An arginine sits partway along a helix of this Uma2 family endonuclease from Austwickia sp., a charged residue with phenylalanines for neighbours. It marks one side of the site for a designed nanobody, which continues across a strand and into loops carrying acidic residues. Every structure and binding outcome here is computed, and none has been measured.

The target, possibly one domain of the protein: MTAAPVRCLSIDEFFAEYSDREGERWELVAGVPVMSPTESPTNRATAFTIGFHLRCQLGTEYHFEPDSDVFLPPTRGRDTVRIPDLLVRRRVAGVRPEHGDRSEVVLVVEVVSPGSVRTDRVTKRREYAAARIPNYLIVDVRHETPTLTLYDTLVEPTNAGDAAATTYPHYADPTGDGTSVTLRIDGHAITLTATDLANAL

The starting nanobody: EVQLVESGGGLVQPGGSLRLSCTASGMILGLYENGWYRQAPGNQRELAATIDIFGFIKYADSVKGRFTISRDKNTVYLQMNSLKPEDTAVYYCHLYNPSRFWGYGDYWGQGTQVTVSS

Numbering runs sequentially along each chain, without an antibody scheme. The nanobody's CDR2 faces that arginine, target R55, while CDR3 lies along the target's stretch from E65 to D69. Each step makes one or more substitutions in the template, the best design so far.

What happens with W102H, which puts a smaller ring in CDR3?

Result: Predicted affinity increases sharply, and H102 enters the template. The tryptophan touches target D67 and hydrogen-bonds to it, whereas histidine has no lasting partner. Nearby, binder P98 trades packing on target S68 for a backbone hydrogen bond, and binder R100 gains contact with target F14 and a backbone bond to D67. Removing the bulky ring may let the loop settle differently.

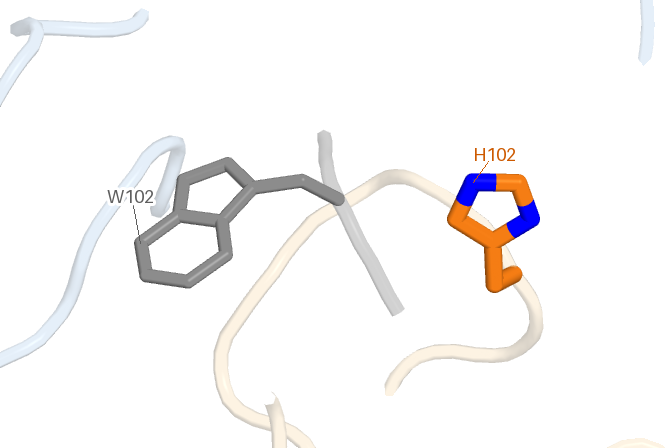
W102H, with the old binder laid onto the new pose, the old side chain gray and the new one orange; target residues, blue in other close-ups, are too distant to draw. Dashes in these pictures mark polar contacts in a single prediction; some don't hold up in repeat predictions, and the text doesn't count them.

How do F54H, Y96D and P98L fare together?

Result: They are expected to hurt badly, and the template stands. In the template, F54 nestles among target F48, G51, F52, R55 and F64, Y96 meets target R96, and P98 meets target E65 and S68. The variant cannot be placed reliably, and no single substitution can be blamed.

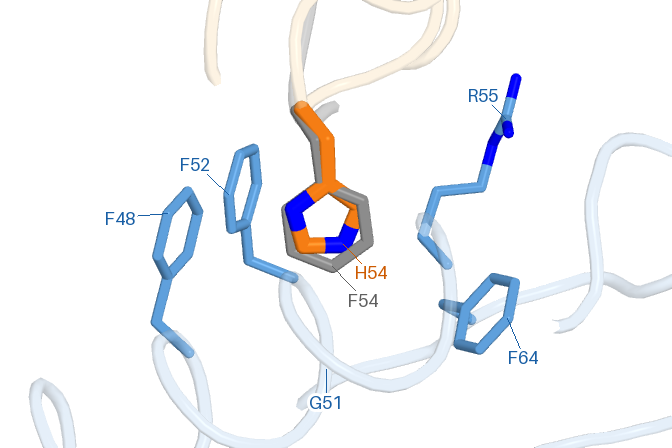
F54H overlaid on the earlier pose, with target F48, G51, F52, R55 and F64.

What does P98I do on its own?

Result: It is predicted to diminish binding, so proline stays. Isoleucine touches target E65 and adds P66, but the backbone hydrogen bond to S68 disappears, as do contacts from binder R100 and F101 to target D67. The added packing apparently fails to cover the losses.

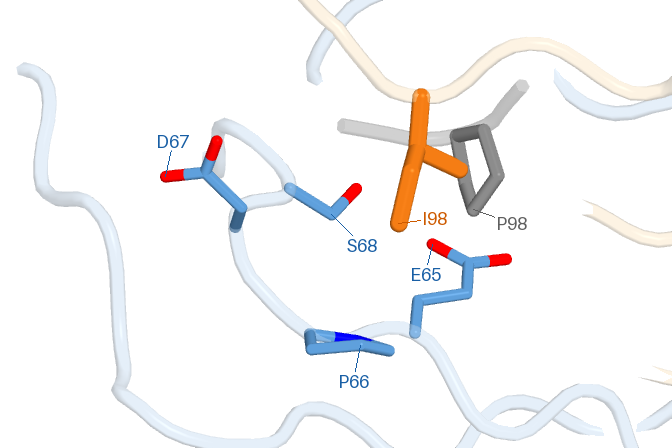
P98I beside target E65, P66, D67 and S68.

Does I53L, moving a side-chain branch in CDR2, matter?

Result: Predicted affinity is about level, and the template keeps isoleucine. Both isomers rest against target P66, a nonpolar contact that seems to accept either shape.

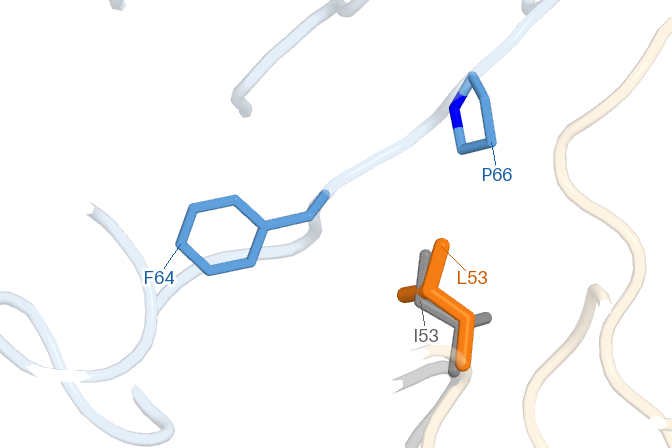
I53L with target F64 and P66.

What about Y104S, further along CDR3?

Result: Predicted affinity decreases steeply, and serine is discarded. Tyrosine leans on target H99, while serine finds no stable contact. Binder R100 also loses its hold on target I83 and its backbone bond to D67, so the ring may support the loop as well as covering H99.

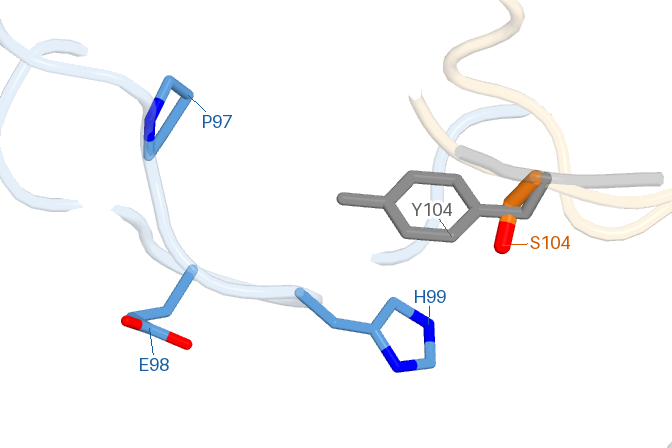
Y104S near target P97, E98 and H99.

Back in CDR2, what comes of F56V?

Result: This substitution is expected to hurt greatly and is dropped. Phenylalanine spans F52, R55 and C56 on the target helix, but valine reaches only R55. It is probably too short, and new contacts from binder Y96 and D106 do not compensate.

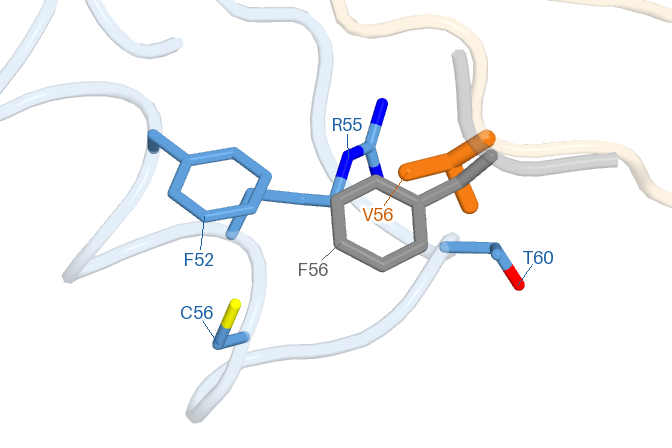
F56V with target F52, R55, C56 and T60.

How does the polar F56Q compare?

Result: It is predicted to diminish binding severely, leaving the template unchanged. No dependable pose emerges, so there are no new contacts to read. An amide is plausibly a poor match for the nonpolar surfaces of target F52 and C56.

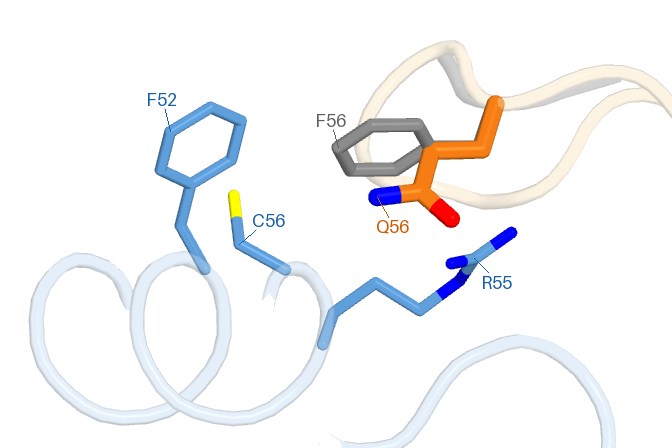
F56Q overlaid on the earlier pose, with target F52, R55 and C56.

And F56I?

Result: Predicted affinity holds roughly steady, and F56 stays. Isoleucine gives up target C56 but keeps F52 and R55, while other contacts reshuffle. With just one more carbon than valine, it suggests that reaching F52 matters more than being aromatic.

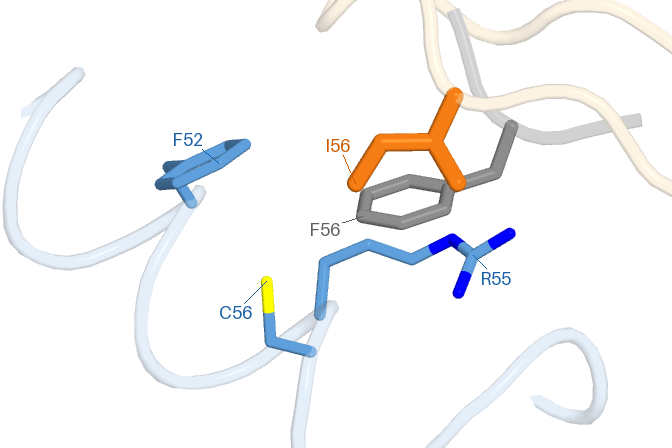
F56I beside target F52, R55 and C56.

What does the added hydroxyl of F56Y do?

Result: It is expected to hurt, and tyrosine is not kept. The ring still meets target R55 but leaves F52 and C56 for G59 and T60. Burying a hydroxyl is costly, which may steer the ring off the nonpolar patch.

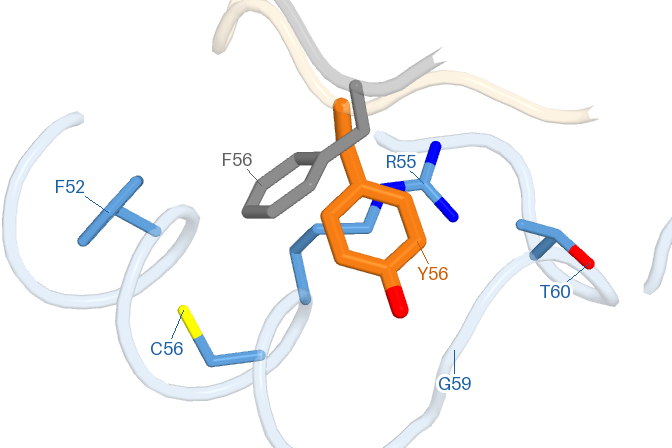
F56Y with target F52, R55, C56, G59 and T60.

What follows from R100Q, which removes a charge from CDR3?

Result: A large decrease in predicted affinity leaves arginine in place. Binder R100 lies against target F14, F15 and I83, forms a salt bridge with D69, and hydrogen-bonds to the backbones of W26 and D67. Glutamine retains only packing on F15 and D69. This part of the target seems to favor both reach and positive charge.

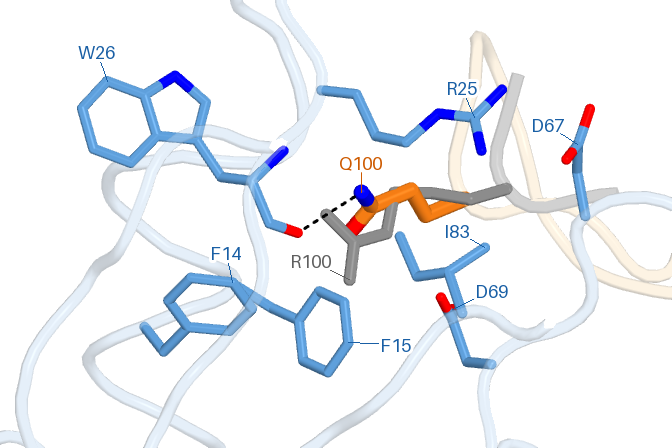
R100Q among target F14, F15, W26, D67, D69 and I83.

How does the helix take the larger ring of F56W?

Result: Tryptophan is predicted to diminish binding greatly and is set aside. It touches target F52, R55 and C56 just as phenylalanine does, so the contacts do not explain the loss. Excess bulk is one possibility.

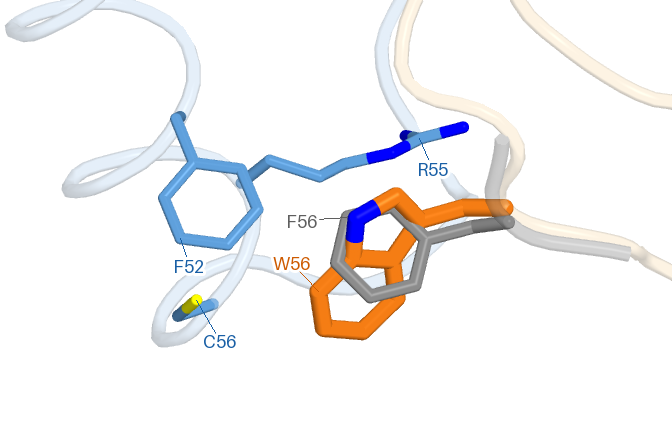
F56W with target F52, R55 and C56.

Does K58R, exchanging positive residues in CDR2, make a difference?

Result: Binding is expected to stay much the same, and lysine remains. Arginine keeps the contact with target T60 and adds a hydrogen bond to it. Such a bond may be worth little if water can serve equally well.

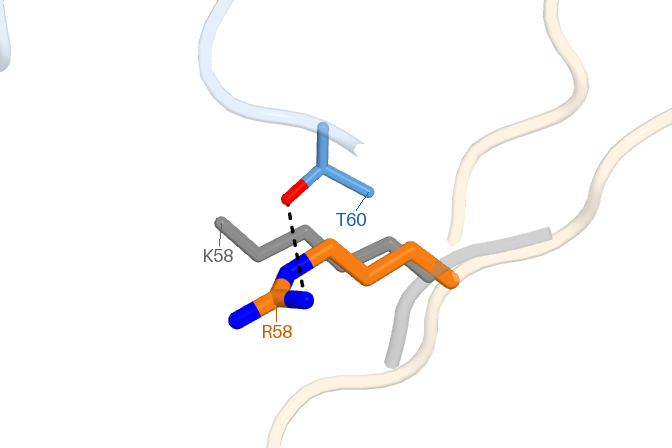
K58R next to target T60.

What happens when R100Y brings a ring to CDR3?

Result: Predicted affinity decreases heavily, so R100 is retained. The pose shifts, with tyrosine touching target F15, S19 and H99 and making a backbone hydrogen bond to D69. As with glutamine, the D69 salt bridge and the bond to W26 vanish, and aromatic packing apparently cannot replace them.

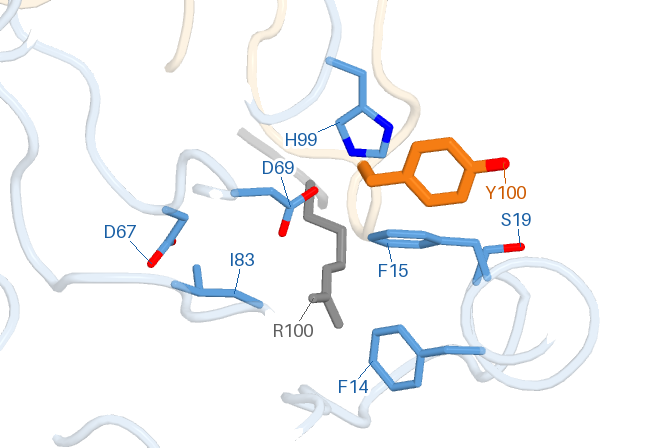
R100Y among target F14, F15, S19, D69, I83 and H99.

How does P98F fare?

Result: It is predicted to boost binding, and F98 joins the template. Phenylalanine covers target E65, P66 and S68 while preserving the S68 backbone bond that isoleucine loses. Binder E33 and Y96 now touch target H63, and binder I53 reaches target F64. These gains seem to outweigh lost contacts with target D67 and R25.

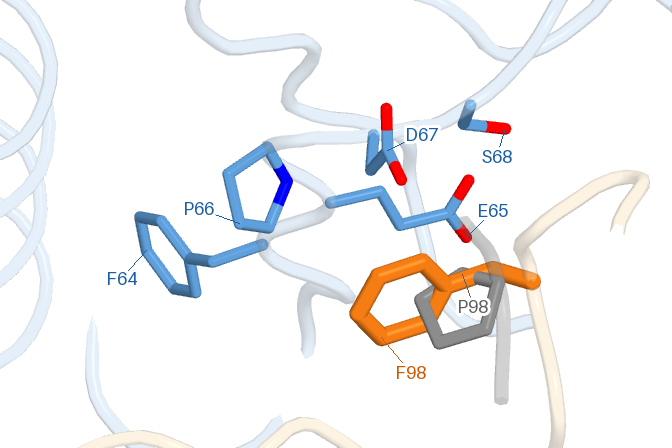
P98F along target F64, E65, P66, D67 and S68.

What is the joint effect of K58T, F101S and Y104F?

Result: The set is expected to help, and all three carry forward. Binder position 58 only grazes target T60, before and after. F101, by now lying against target S19, R21 and E22, becomes a serine that just brushes S19, which binder R100 now contacts. F104 keeps target E98 and H99 and replaces tyrosine's hydrogen bond to the P97 backbone with packing. The step cannot show which substitution earns the gain.

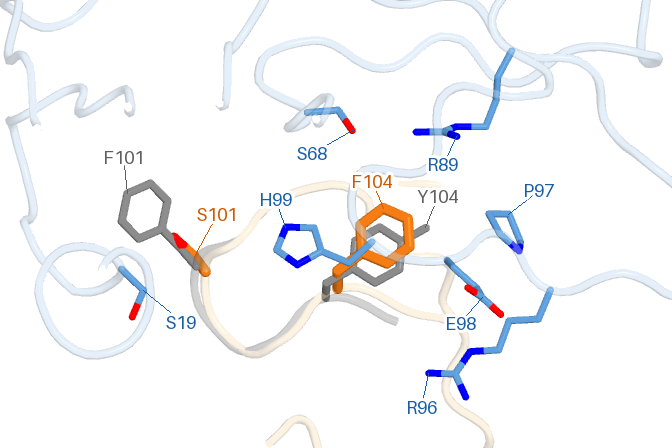
Y104F and F101S with target residues including S19, P97, E98 and H99.

Where does F98Q take this template?

Result: Predicted affinity decreases, and F98 stays. Glutamine holds target E65 and S68, backbone bond included, but loses P66. Binder E33 also parts from target H63, and binder I53 from target F64, suggesting that the ring helps seat other loops too.

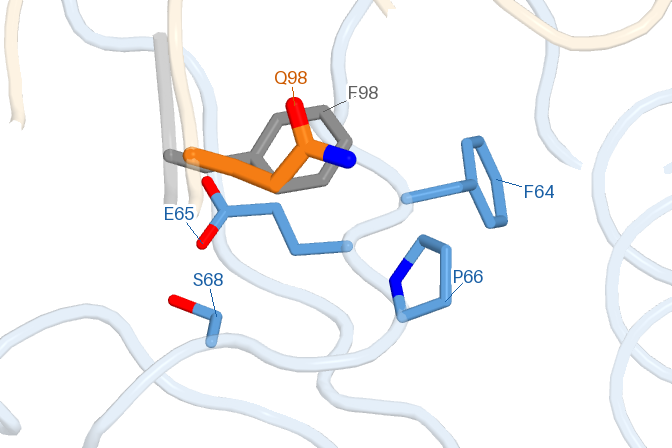
F98Q beside target F64, E65, P66 and S68.

What about combining I53F, Y96F and F98P?

Result: The combination is expected to hurt severely and is rejected. Binder F53 exchanges target F64 for F48. Without its hydroxyl, binder residue 96 loses a hydrogen bond to target E65, along with contacts to H63 and P97. Proline gives up packing on target P66 and S68, and binder E33 leaves H63. Any of these could contribute.

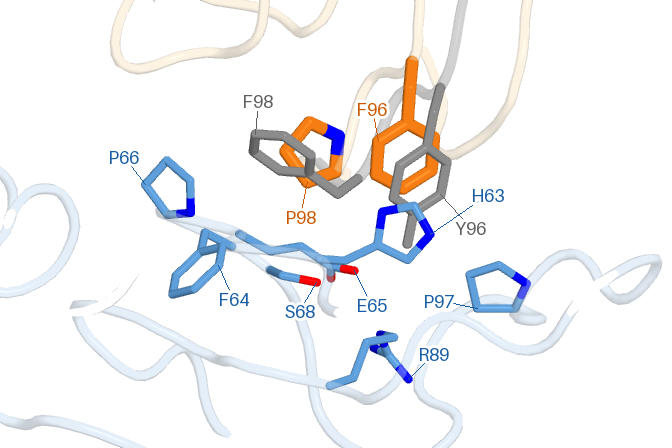
F98P and Y96F with target residues including H63, E65, P66, S68 and P97.

What does F54V do in CDR2?

Result: Valine is predicted to diminish binding drastically, so F54 remains. Phenylalanine fills the space between target F48, G51, F52, R55 and F64, and the variant has no trustworthy pose. A short, branched side chain probably leaves that hollow unfilled.

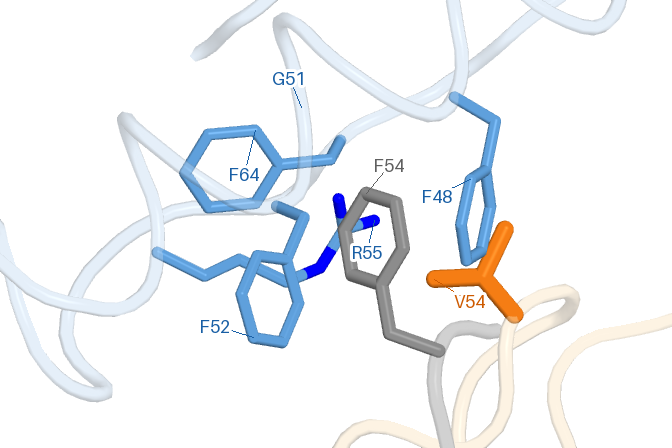
F54V overlaid on the earlier pose, with target F48, G51, F52, R55 and F64.

The best design overall carries K58T, P98F, F101S, W102H and Y104F. Its interface is confidently modelled, and its predicted binding is far better than the starting nanobody's.

Its sequence: EVQLVESGGGLVQPGGSLRLSCTASGMILGLYENGWYRQAPGNQRELAATIDIFGFITYADSVKGRFTISRDKNTVYLQMNSLKPEDTAVYYCHLYNFSRSHGFGDYWGQGTQVTVSS

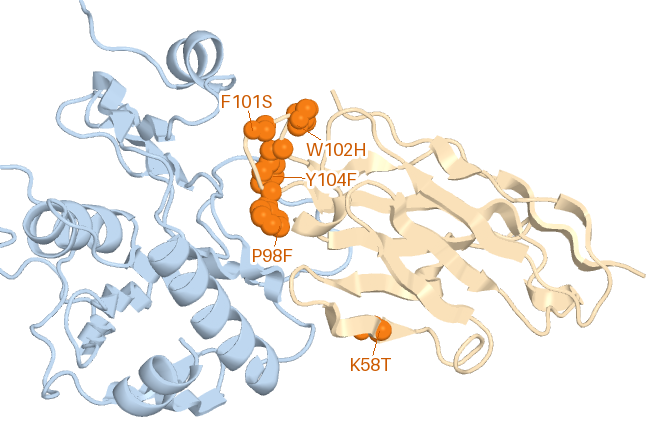
The final complex, with the target pale blue, the binder pale orange and side chains that differ from the start as orange spheres.

Against the target helix, the predictions favor nonpolar side chains of the right size: phenylalanine at binder position 54, and phenylalanine or isoleucine at 56. They disfavor valine at either, and glutamine, tyrosine or tryptophan at 56. Binder D52 and E33 add salt bridges to target R55 and R91 respectively, though neither is tested by substitution.

In CDR3, the predictions favor arginine at 100 to pair with target D69, phenylalanine at 98 to cover target P66 while keeping the backbone bond to S68, and an aromatic ring at 104 against target H99. Binder positions 58 and 101 appear more forgiving. The choices to avoid here are glutamine or tyrosine at 100, isoleucine or glutamine at 98, serine at 104, and tryptophan at 102, where histidine is expected to do far better without any steady contact of its own.